# Minibinder design review: a bacterial tetrahydrofolate dehydrogenase/cyclohydrolase domain protein

The target is the bacterial tetrahydrofolate dehydrogenase/cyclohydrolase, NAD(P)-binding-like domain protein.

Target sequence: MAKKIIVVGASSGIGKELATLLLEQGHTVTLVARRDKELKSISASFNSSGKTNAFVIKHDVTNFDQTEAAFQKAVKSMKGLDEIYYASGIMHNIKPDEFDVEKDISMLNTNLLGCVAWLNPAANLFQNQKSGKIIGISSIAGDRGRRGNPVYNTSKAGMNTYLEALRNRLAVLGVQILTVKPGFIDTAMTKGMKGLFWLISAKEAAEIILKAADSGKENIYVPARWGLVGLIIRCIPSFIFKRLSI

Starting binder sequence: QSEQEQLIEFVEKLLEFAEKYIEEDGDDDEEIRRKYERFKALLLIVKAIAKSDNFDEIVEAFFGFDDDQ

Here is the predicted structure of the unmutated complex.
């Protein structure tokens, strides 16, 4: 059955692949991103005279005071909402001895505060309709604070905790919450990085995520084998961990 | 290098690092040695999983998707 879906962060990476696959499956999708050129390119492939399957909203997720209006516009355009994907994210490069408040706050604003601003109204709508799915694209980086990018880790850990709290409020009302923890995915975020472990395509990641969402999963690693690495990382004793350069 | 070989290498580097630490800095502390031994046991279990012909099946059992829910 065709669903009504918001994809936040739909212009690139995993979010673009999710939106494209959902449109190919016959769903109605509102595409949200800061820049609308790529969104319009995607939507042109799926709209026809007299029928609109892809709606476009240009919105920077860090413009928090505009998010409610953007959300209501999406719901109105589609005449309802069944699912929302939060796939916006940034990762600034941080040197080992660098403390840069602007880069750090920027990552918190996009990865965490933008997530809360978009998902709160969706959570409120879904609790009242007693149905819906929320999918948050987090990261294995949220499993532990690591020396390489402390605030990126913080933003994803915050997202994980927020999504778990939503689940504990809303699951009894028939609302499903999925936390997604990718490892390395071939996207603009990872382009040019060397030594990438278990790299998969953004399309492959999106396929795994959609399958998990349809199966009613609550937490996944993408691909699943990252669960072994996540387990190791969470279990390293601190006296060893503080000496590692991972 | 295969995905299983990459995991084996990662685990072996962690084992080597942890062993050097305990030998050089941690031998005198029983709590540190106990934590090391528990972590070593976990690493050896993961290494055994990574070497298994059933790696994909084991990963799917613990971290993959079960039946329709």

Every structure and binding outcome here is a computed prediction, not a measurement.

## Variant 1

The starting design, the first parent, takes p.Tyr36His, p.Leu43Lys and p.Asp66Ser and ranks far worse. No reliable complex emerges. Binder Tyr36 and Asp66 only graze the target in the parent, whereas Leu43 in helix 2 rests on target Ile232. Burying a charge there is a plausible cause, though the edits cannot be separated.

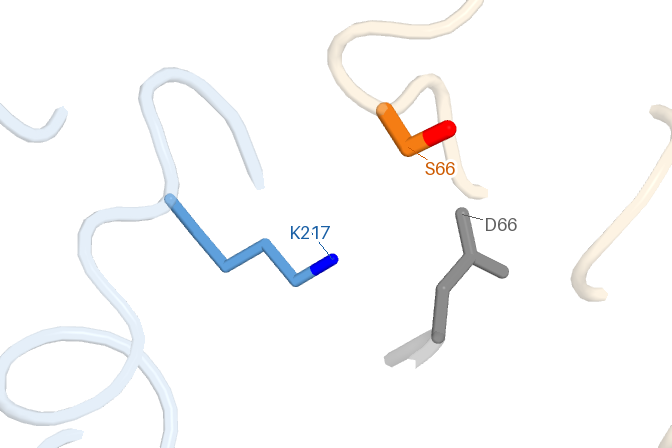
The p.Asp66Ser edit near target Lys217, overlaid on the parent's pose, with the old side chain gray, the new one orange and the target blue. Here and below, any dashes link polar atoms that lie close in one sampled model; some don't hold up in repeat predictions, and the text doesn't count them.

## Variant 2

With p.Phe55Ile and p.Phe65Tyr, the design ranks worse. Binder position 55 in helix 3 still meets target Leu228. In the binder's tail loop, Phe65 lies against target Ile208, Lys211, Ala212, Lys217 and Ile220, but tyrosine finds no lasting contact. Its hydroxyl may be unwelcome on this partly nonpolar patch.

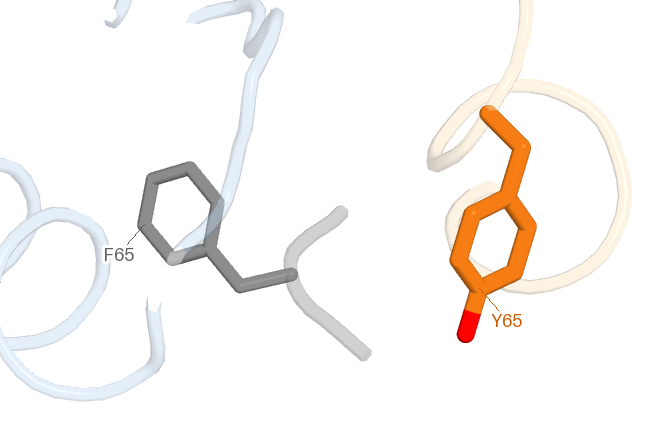
The p.Phe65Tyr edit, with the parent overlaid on the new pose and no target residue near enough to draw.

## Variant 3

Combining p.Gln6Trp, p.Phe63Met and p.Gly64Asp gives a worse ranking. Binder position 6 in helix 1 trades target Phe197 for Met193, Leu196 and Val229, and binder Asp64 forms a salt bridge with target Lys217. However, binder Met63 loses target Ala224 and Leu228, keeping only Gly227, and binder Phe65 loses much of its patch. These losses around the end of helix 3 may outweigh the gains.

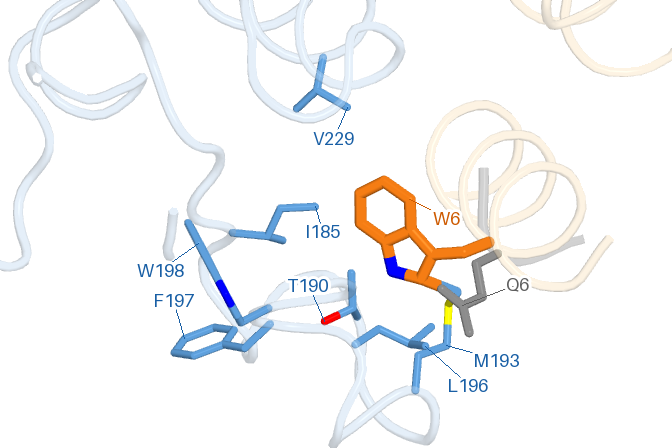
The p.Gln6Trp edit among target residues including Met193, Leu196, Phe197 and Val229.

## Variant 4

The pair p.Lys35Phe and p.Leu42Lys ranks far worse, and the binder cannot be placed with confidence. In the parent's helix 2, Lys35 lies against target Pro237 and Phe239, while Leu42 covers target Leu231 and Cys235. A lysine on that second, nonpolar patch would probably shed water without finding a countercharge, although the new ring could also interfere.

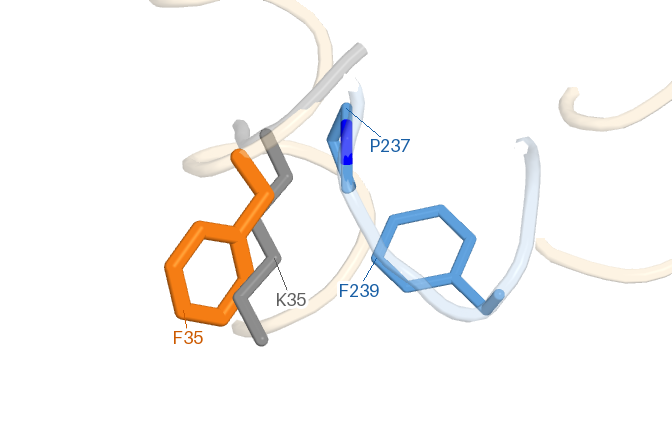
The p.Lys35Phe edit beside target Pro237 and Phe239.

## Variant 5

Introducing p.Glu3Trp and p.Phe17Leu in helix 1 leaves the ranking about level, and the parent stays. Binder Trp3 gives up a backbone hydrogen bond to target Trp198 and a salt bridge to Arg225, but spreads over target Leu196, Leu199, Arg225, Trp226 and Val229. The smaller binder Leu17 keeps target Leu244 while losing Ile240 and Arg243. Gains and losses may cancel.

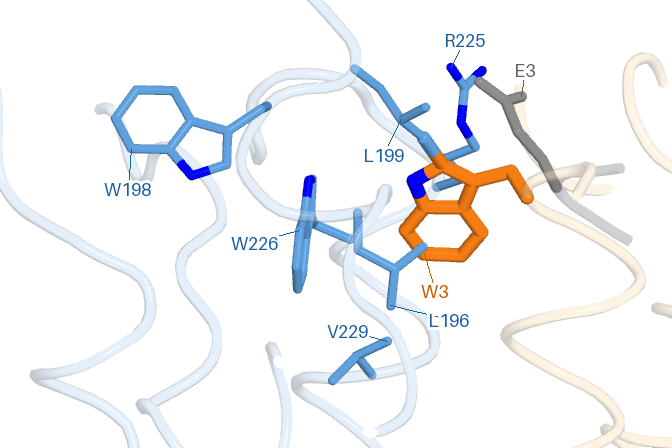
The p.Glu3Trp edit with target Leu196, Trp198, Leu199, Arg225, Trp226 and Val229.

## Variant 6

A variant carrying p.Leu7Ile and p.Phe63Tyr ranks far worse. Binder Ile7 in helix 1 still touches target Trp198, and binder Tyr63 keeps the old ring's partners while adding target Tyr221, so the contacts do not explain the drop. Isoleucine's branch near the backbone, or a partly buried tyrosine hydroxyl, could carry a cost.

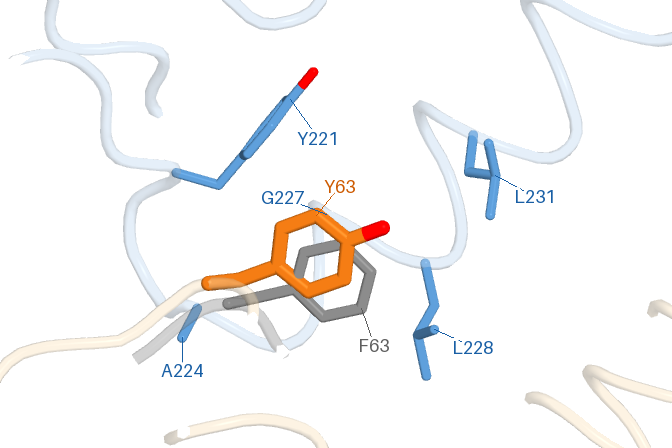
The p.Phe63Tyr edit with target Tyr221, Ala224, Gly227, Leu228 and Leu231.

## Variant 7

Together, p.Ile49Leu and p.Phe65Ile rank worse than the parent. Binder Leu49 in helix 2 sits more firmly on target Leu228, while Ile65 in the tail keeps most of its patch but loses target Ile220. Binder Leu42 also leaves target Leu231. These mixed changes point to no clear cause.

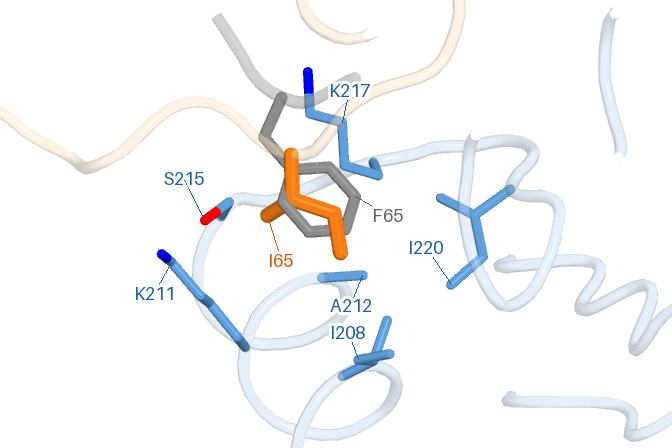
The p.Phe65Ile edit with target Ile208, Lys211, Ala212, Ser215, Lys217 and Ile220.

## Variant 8

With p.Glu3Pro and p.Tyr21Ile in helix 1, the design ranks better and becomes the parent, carrying both edits forward. Binder Pro3 loses the salt bridge to target Arg225 but still lies against it and Trp198. Binder Ile21 keeps target Phe239 and Arg243 and adds Ile240. Elsewhere, binder Gln6 gains a hydrogen bond to target Trp198, and binder Glu24 a salt bridge to target Arg243.

Proline may steady the start of the helix, and isoleucine may fit the nonpolar patch more closely, but neither can be credited alone.

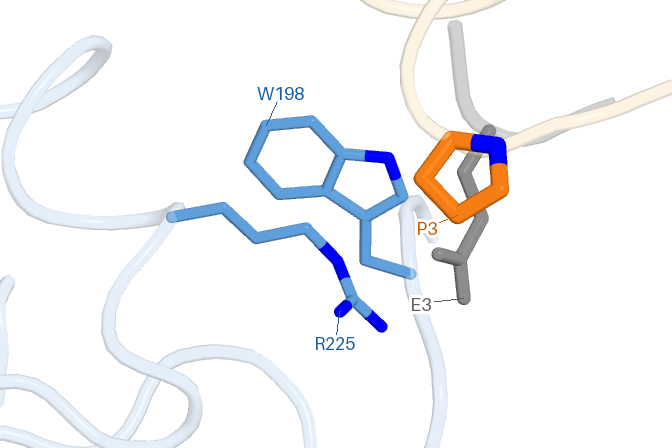
The p.Glu3Pro edit beside target Trp198 and Arg225.

## Variant 9

Applied to the new parent, p.Leu7Gln and p.Ile22Val rank far worse. Binder Leu7 spans target Trp198 and Leu228, whereas glutamine reaches only Leu228. Further along helix 1, Val22 preserves the contact with target Phe239. A polar amide between two hydrophobic partners therefore seems the likelier problem.

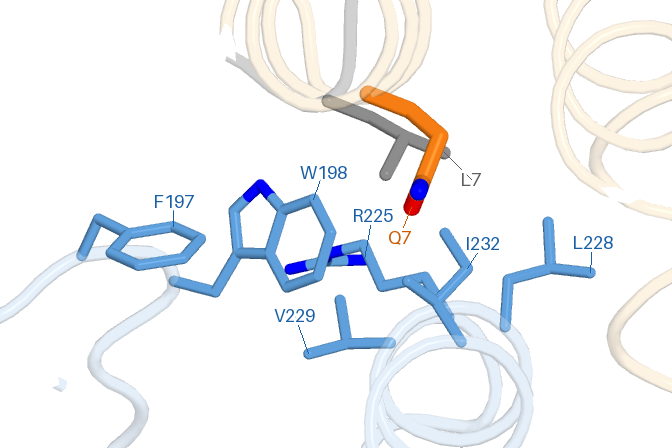
The p.Leu7Gln edit among target residues including Trp198, Leu228 and Val229.

## Variant 10

The ranking is far worse with p.Leu7Ile and p.Gly64Glu. Binder Ile7 holds target Trp198 but loses Leu228, while loop position 64 keeps its backbone hydrogen bond to target Lys217. Isoleucine at position 7 again accompanies a large drop, suggesting that shape matters as well as hydrophobicity, though losing glycine's flexibility could contribute.

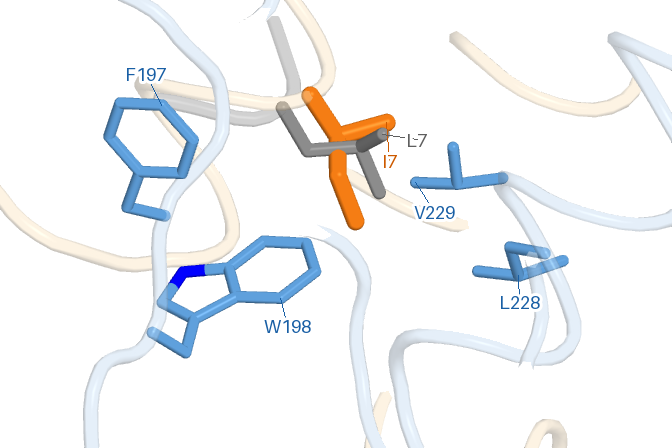
The p.Leu7Ile edit with target Phe197, Trp198, Leu228 and Val229.

## Variant 11

The combination of p.Leu7Ile, p.Asp25Phe and p.Phe39Gln ranks far worse and yields no dependable binding geometry. In the parent, Asp25 in helix 1 pairs with target Arg243, and Phe39 in helix 2 covers target Ile232, Cys235, Ile236 and Pro237. Removing the charge pair, making that central side chain polar and altering binder Leu7 could each do harm.

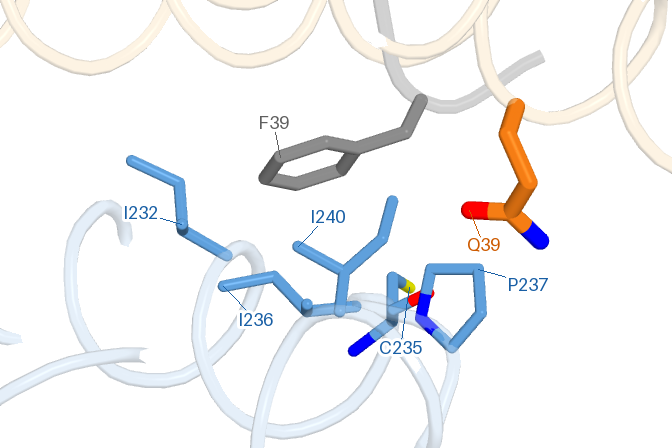
The p.Phe39Gln edit with target Ile232, Cys235, Ile236, Pro237 and Ile240.

## Variant 12

After p.Leu14Trp, p.Ile21Asp and p.Phe63Gln, the design ranks far worse. Binder Trp14 in helix 1 reaches more nonpolar surface. Binder Asp21 forms a salt bridge with target Arg243 but abandons Phe239 and Ile240, and binder Gln63 bonds to the backbone of target Tyr221 but leaves Gly227 and Leu228. The polar bonds may not repay the lost packing, or tryptophan may crowd the interface.

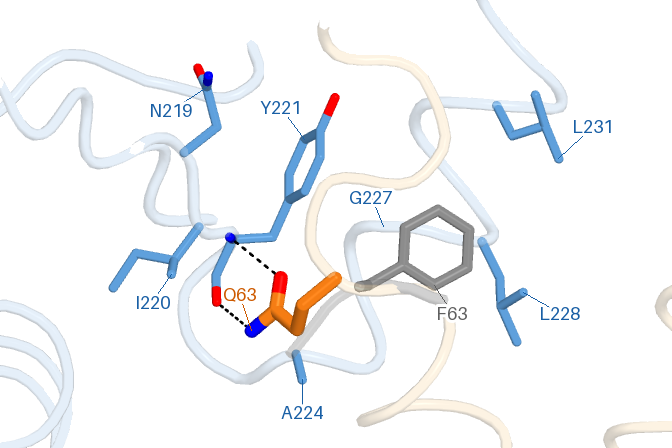
The p.Phe63Gln edit among target residues including Ile220, Tyr221, Ala224 and Leu228.

## Variant 13

The edits p.Leu7Met, p.Lys35Ile and p.Asp66Glu rank worse. Binder Met7 retains target Trp198 and Leu228, binder Ile35 adds target Phe239, and the tail's Glu66 stays peripheral. These contacts offer little explanation, although flexible methionine may cost more to hold in place than leucine.

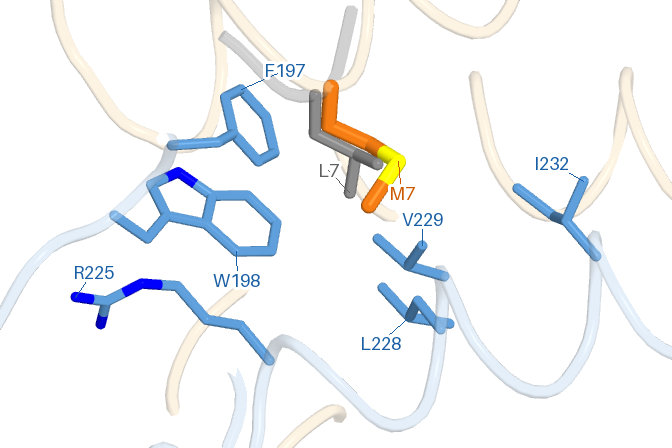
The p.Leu7Met edit among target residues including Trp198, Leu228 and Ile232.

## Variant 14

Making p.Glu24Leu, p.Phe65Gly and p.Asp68Asn leaves the ranking essentially unchanged, and none is kept. Binder position 24 loses its salt bridge to target Arg243, suggesting that this pair is dispensable. In this parent, binder Phe65 leans only on target Lys217, so removing the ring may sacrifice little. Tail position 68 remains marginal.

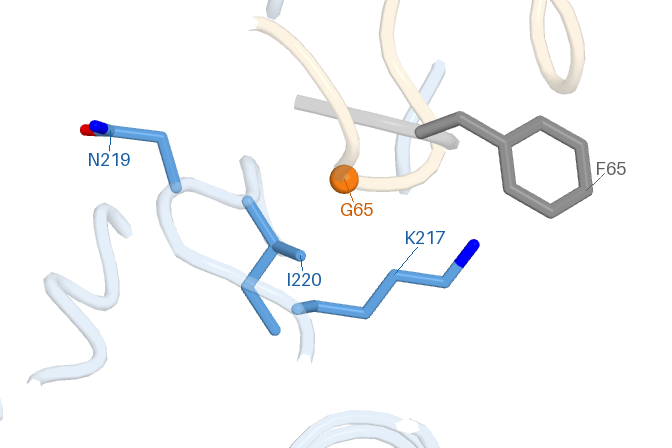
The p.Phe65Gly edit near target Lys217, Asn219 and Ile220.

## Variant 15

Shortening two helix 1 side chains through p.Gln6Thr and p.Leu14Ala makes the design rank worse. Binder Thr6 keeps target Phe197 but loses both packing and a hydrogen bond with Trp198. Binder Ala14 no longer reaches target Leu244. Either loss of reach could account for the decline.

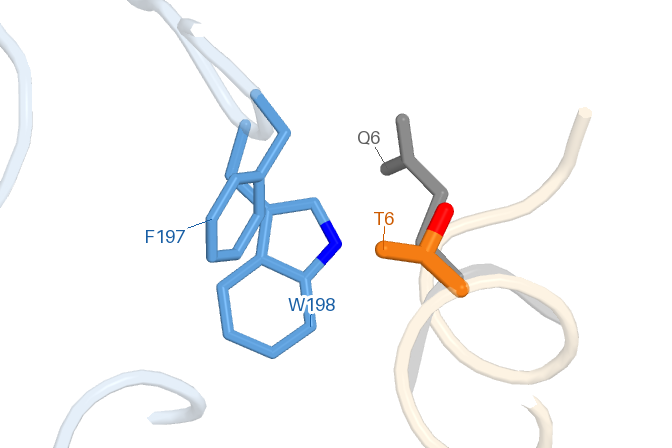
The p.Gln6Thr edit beside target Phe197 and Trp198.

## Variant 16

With p.Phe55His and p.Asp68Asn, the variant ranks worse. Binder Phe55 rests against target Arg225 and Leu228, while the smaller, more polar histidine holds neither. The tail edit removes only glancing contacts and also appears in the neutral variant 14, so the helix 3 change is the likelier cause.

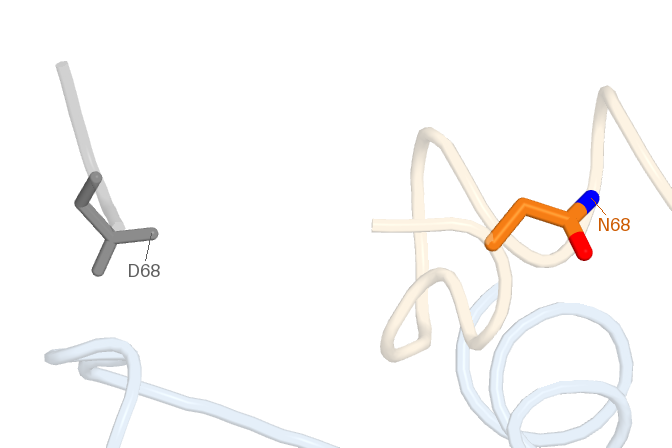
The p.Asp68Asn edit, with the parent overlaid on the new pose and no target residue within drawing range.

## Variant 17

The pair p.Leu14Phe and p.Asp68Gln ranks about the same as the parent, which is retained. Binder Phe14 keeps target Leu244 and adds Ile236, while binder Gln68 only brushes target Arg225. New hydrogen bonds to the backbone of target Tyr221 and Ala224 bring no net benefit. Binder position 14 appears to tolerate a phenyl ring.

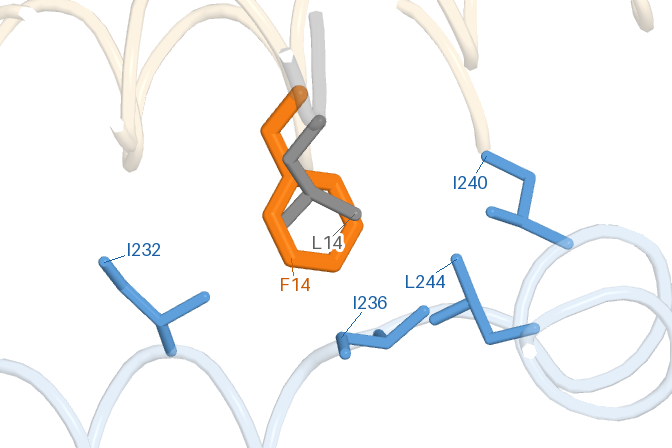
The p.Leu14Phe edit with target Ile232, Ile236, Ile240 and Leu244.

## Variant 18

Combining p.Leu42Val, p.Phe65Val and p.Asp66Gly ranks better, and all three are kept. Binder Val42 retains target Cys235 but releases Leu231. In the tail, Val65 meets target Lys211 and Ala212 instead of Lys217, and Gly66 has no stable partner. Binder Phe63 gains a backbone hydrogen bond with target Tyr221.

A smaller, more flexible tail may settle more easily, but no edit is isolated, and the same backbone bond appears in variants that rank worse.

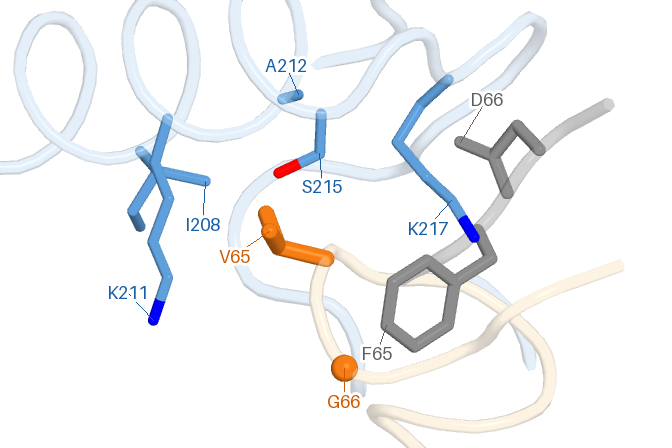
The p.Phe65Val and p.Asp66Gly edits near target Ile208, Lys211, Ala212, Ser215 and Lys217, with the parent overlaid on the new pose.

## The resulting design

Variant 18 is the best overall, ranking far better than the start with a confidently predicted interface. It carries p.Glu3Pro, p.Tyr21Ile, p.Leu42Val, p.Phe65Val and p.Asp66Gly.

Final binder sequence: QSPQEQLIEFVEKLLEFAEKIIEEDGDDDEEIRRKYERFKAVLLIVKAIAKSDNFDEIVEAFFGVGDDQ

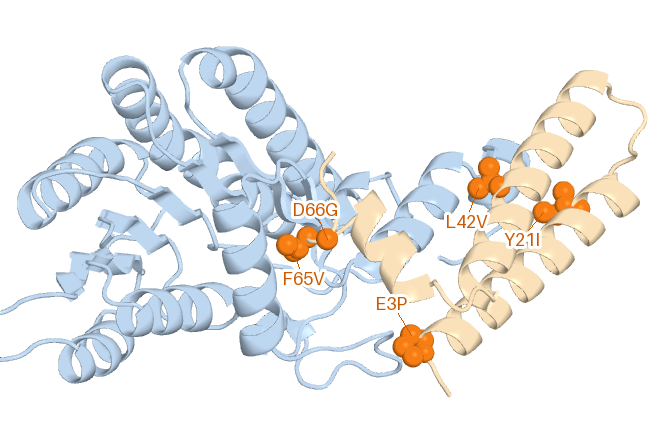
The final complex, with the target pale blue, the binder pale orange and side chains that differ from the start as orange spheres.

## What this target wants from a binder

The predictions favor hydrophobic coverage of target Trp198 and the stretch from Ala224 to Leu244, though grouped edits make each positional preference an inference. On binder helix 1, they favor Leu7 spanning target Trp198 and Leu228, leucine or phenylalanine at 14, and Phe17 and Ile21 around target Ile240, with proline at 3. Binder Gln6 and Asp25 supply polar links to target Trp198 and Arg243, respectively.

On helix 2, nonpolar Phe39, Val42 and Leu43 cover the surface around target Ile232 and Cys235. On helix 3, Phe55 and Phe63 both meet target Leu228, and every variant replacing either ranks lower. The tail is more permissive, with small Val65 and Gly66 in the best design.

The predictions disfavor variants that replace binder Leu7, even with isoleucine, shorten positions 6 and 14 together, or put charged or strongly polar side chains at 21, 39, 42, 43, 55 or 63. Extra salt bridges and hydrogen bonds do not reliably improve predicted binding, especially when they displace nonpolar packing.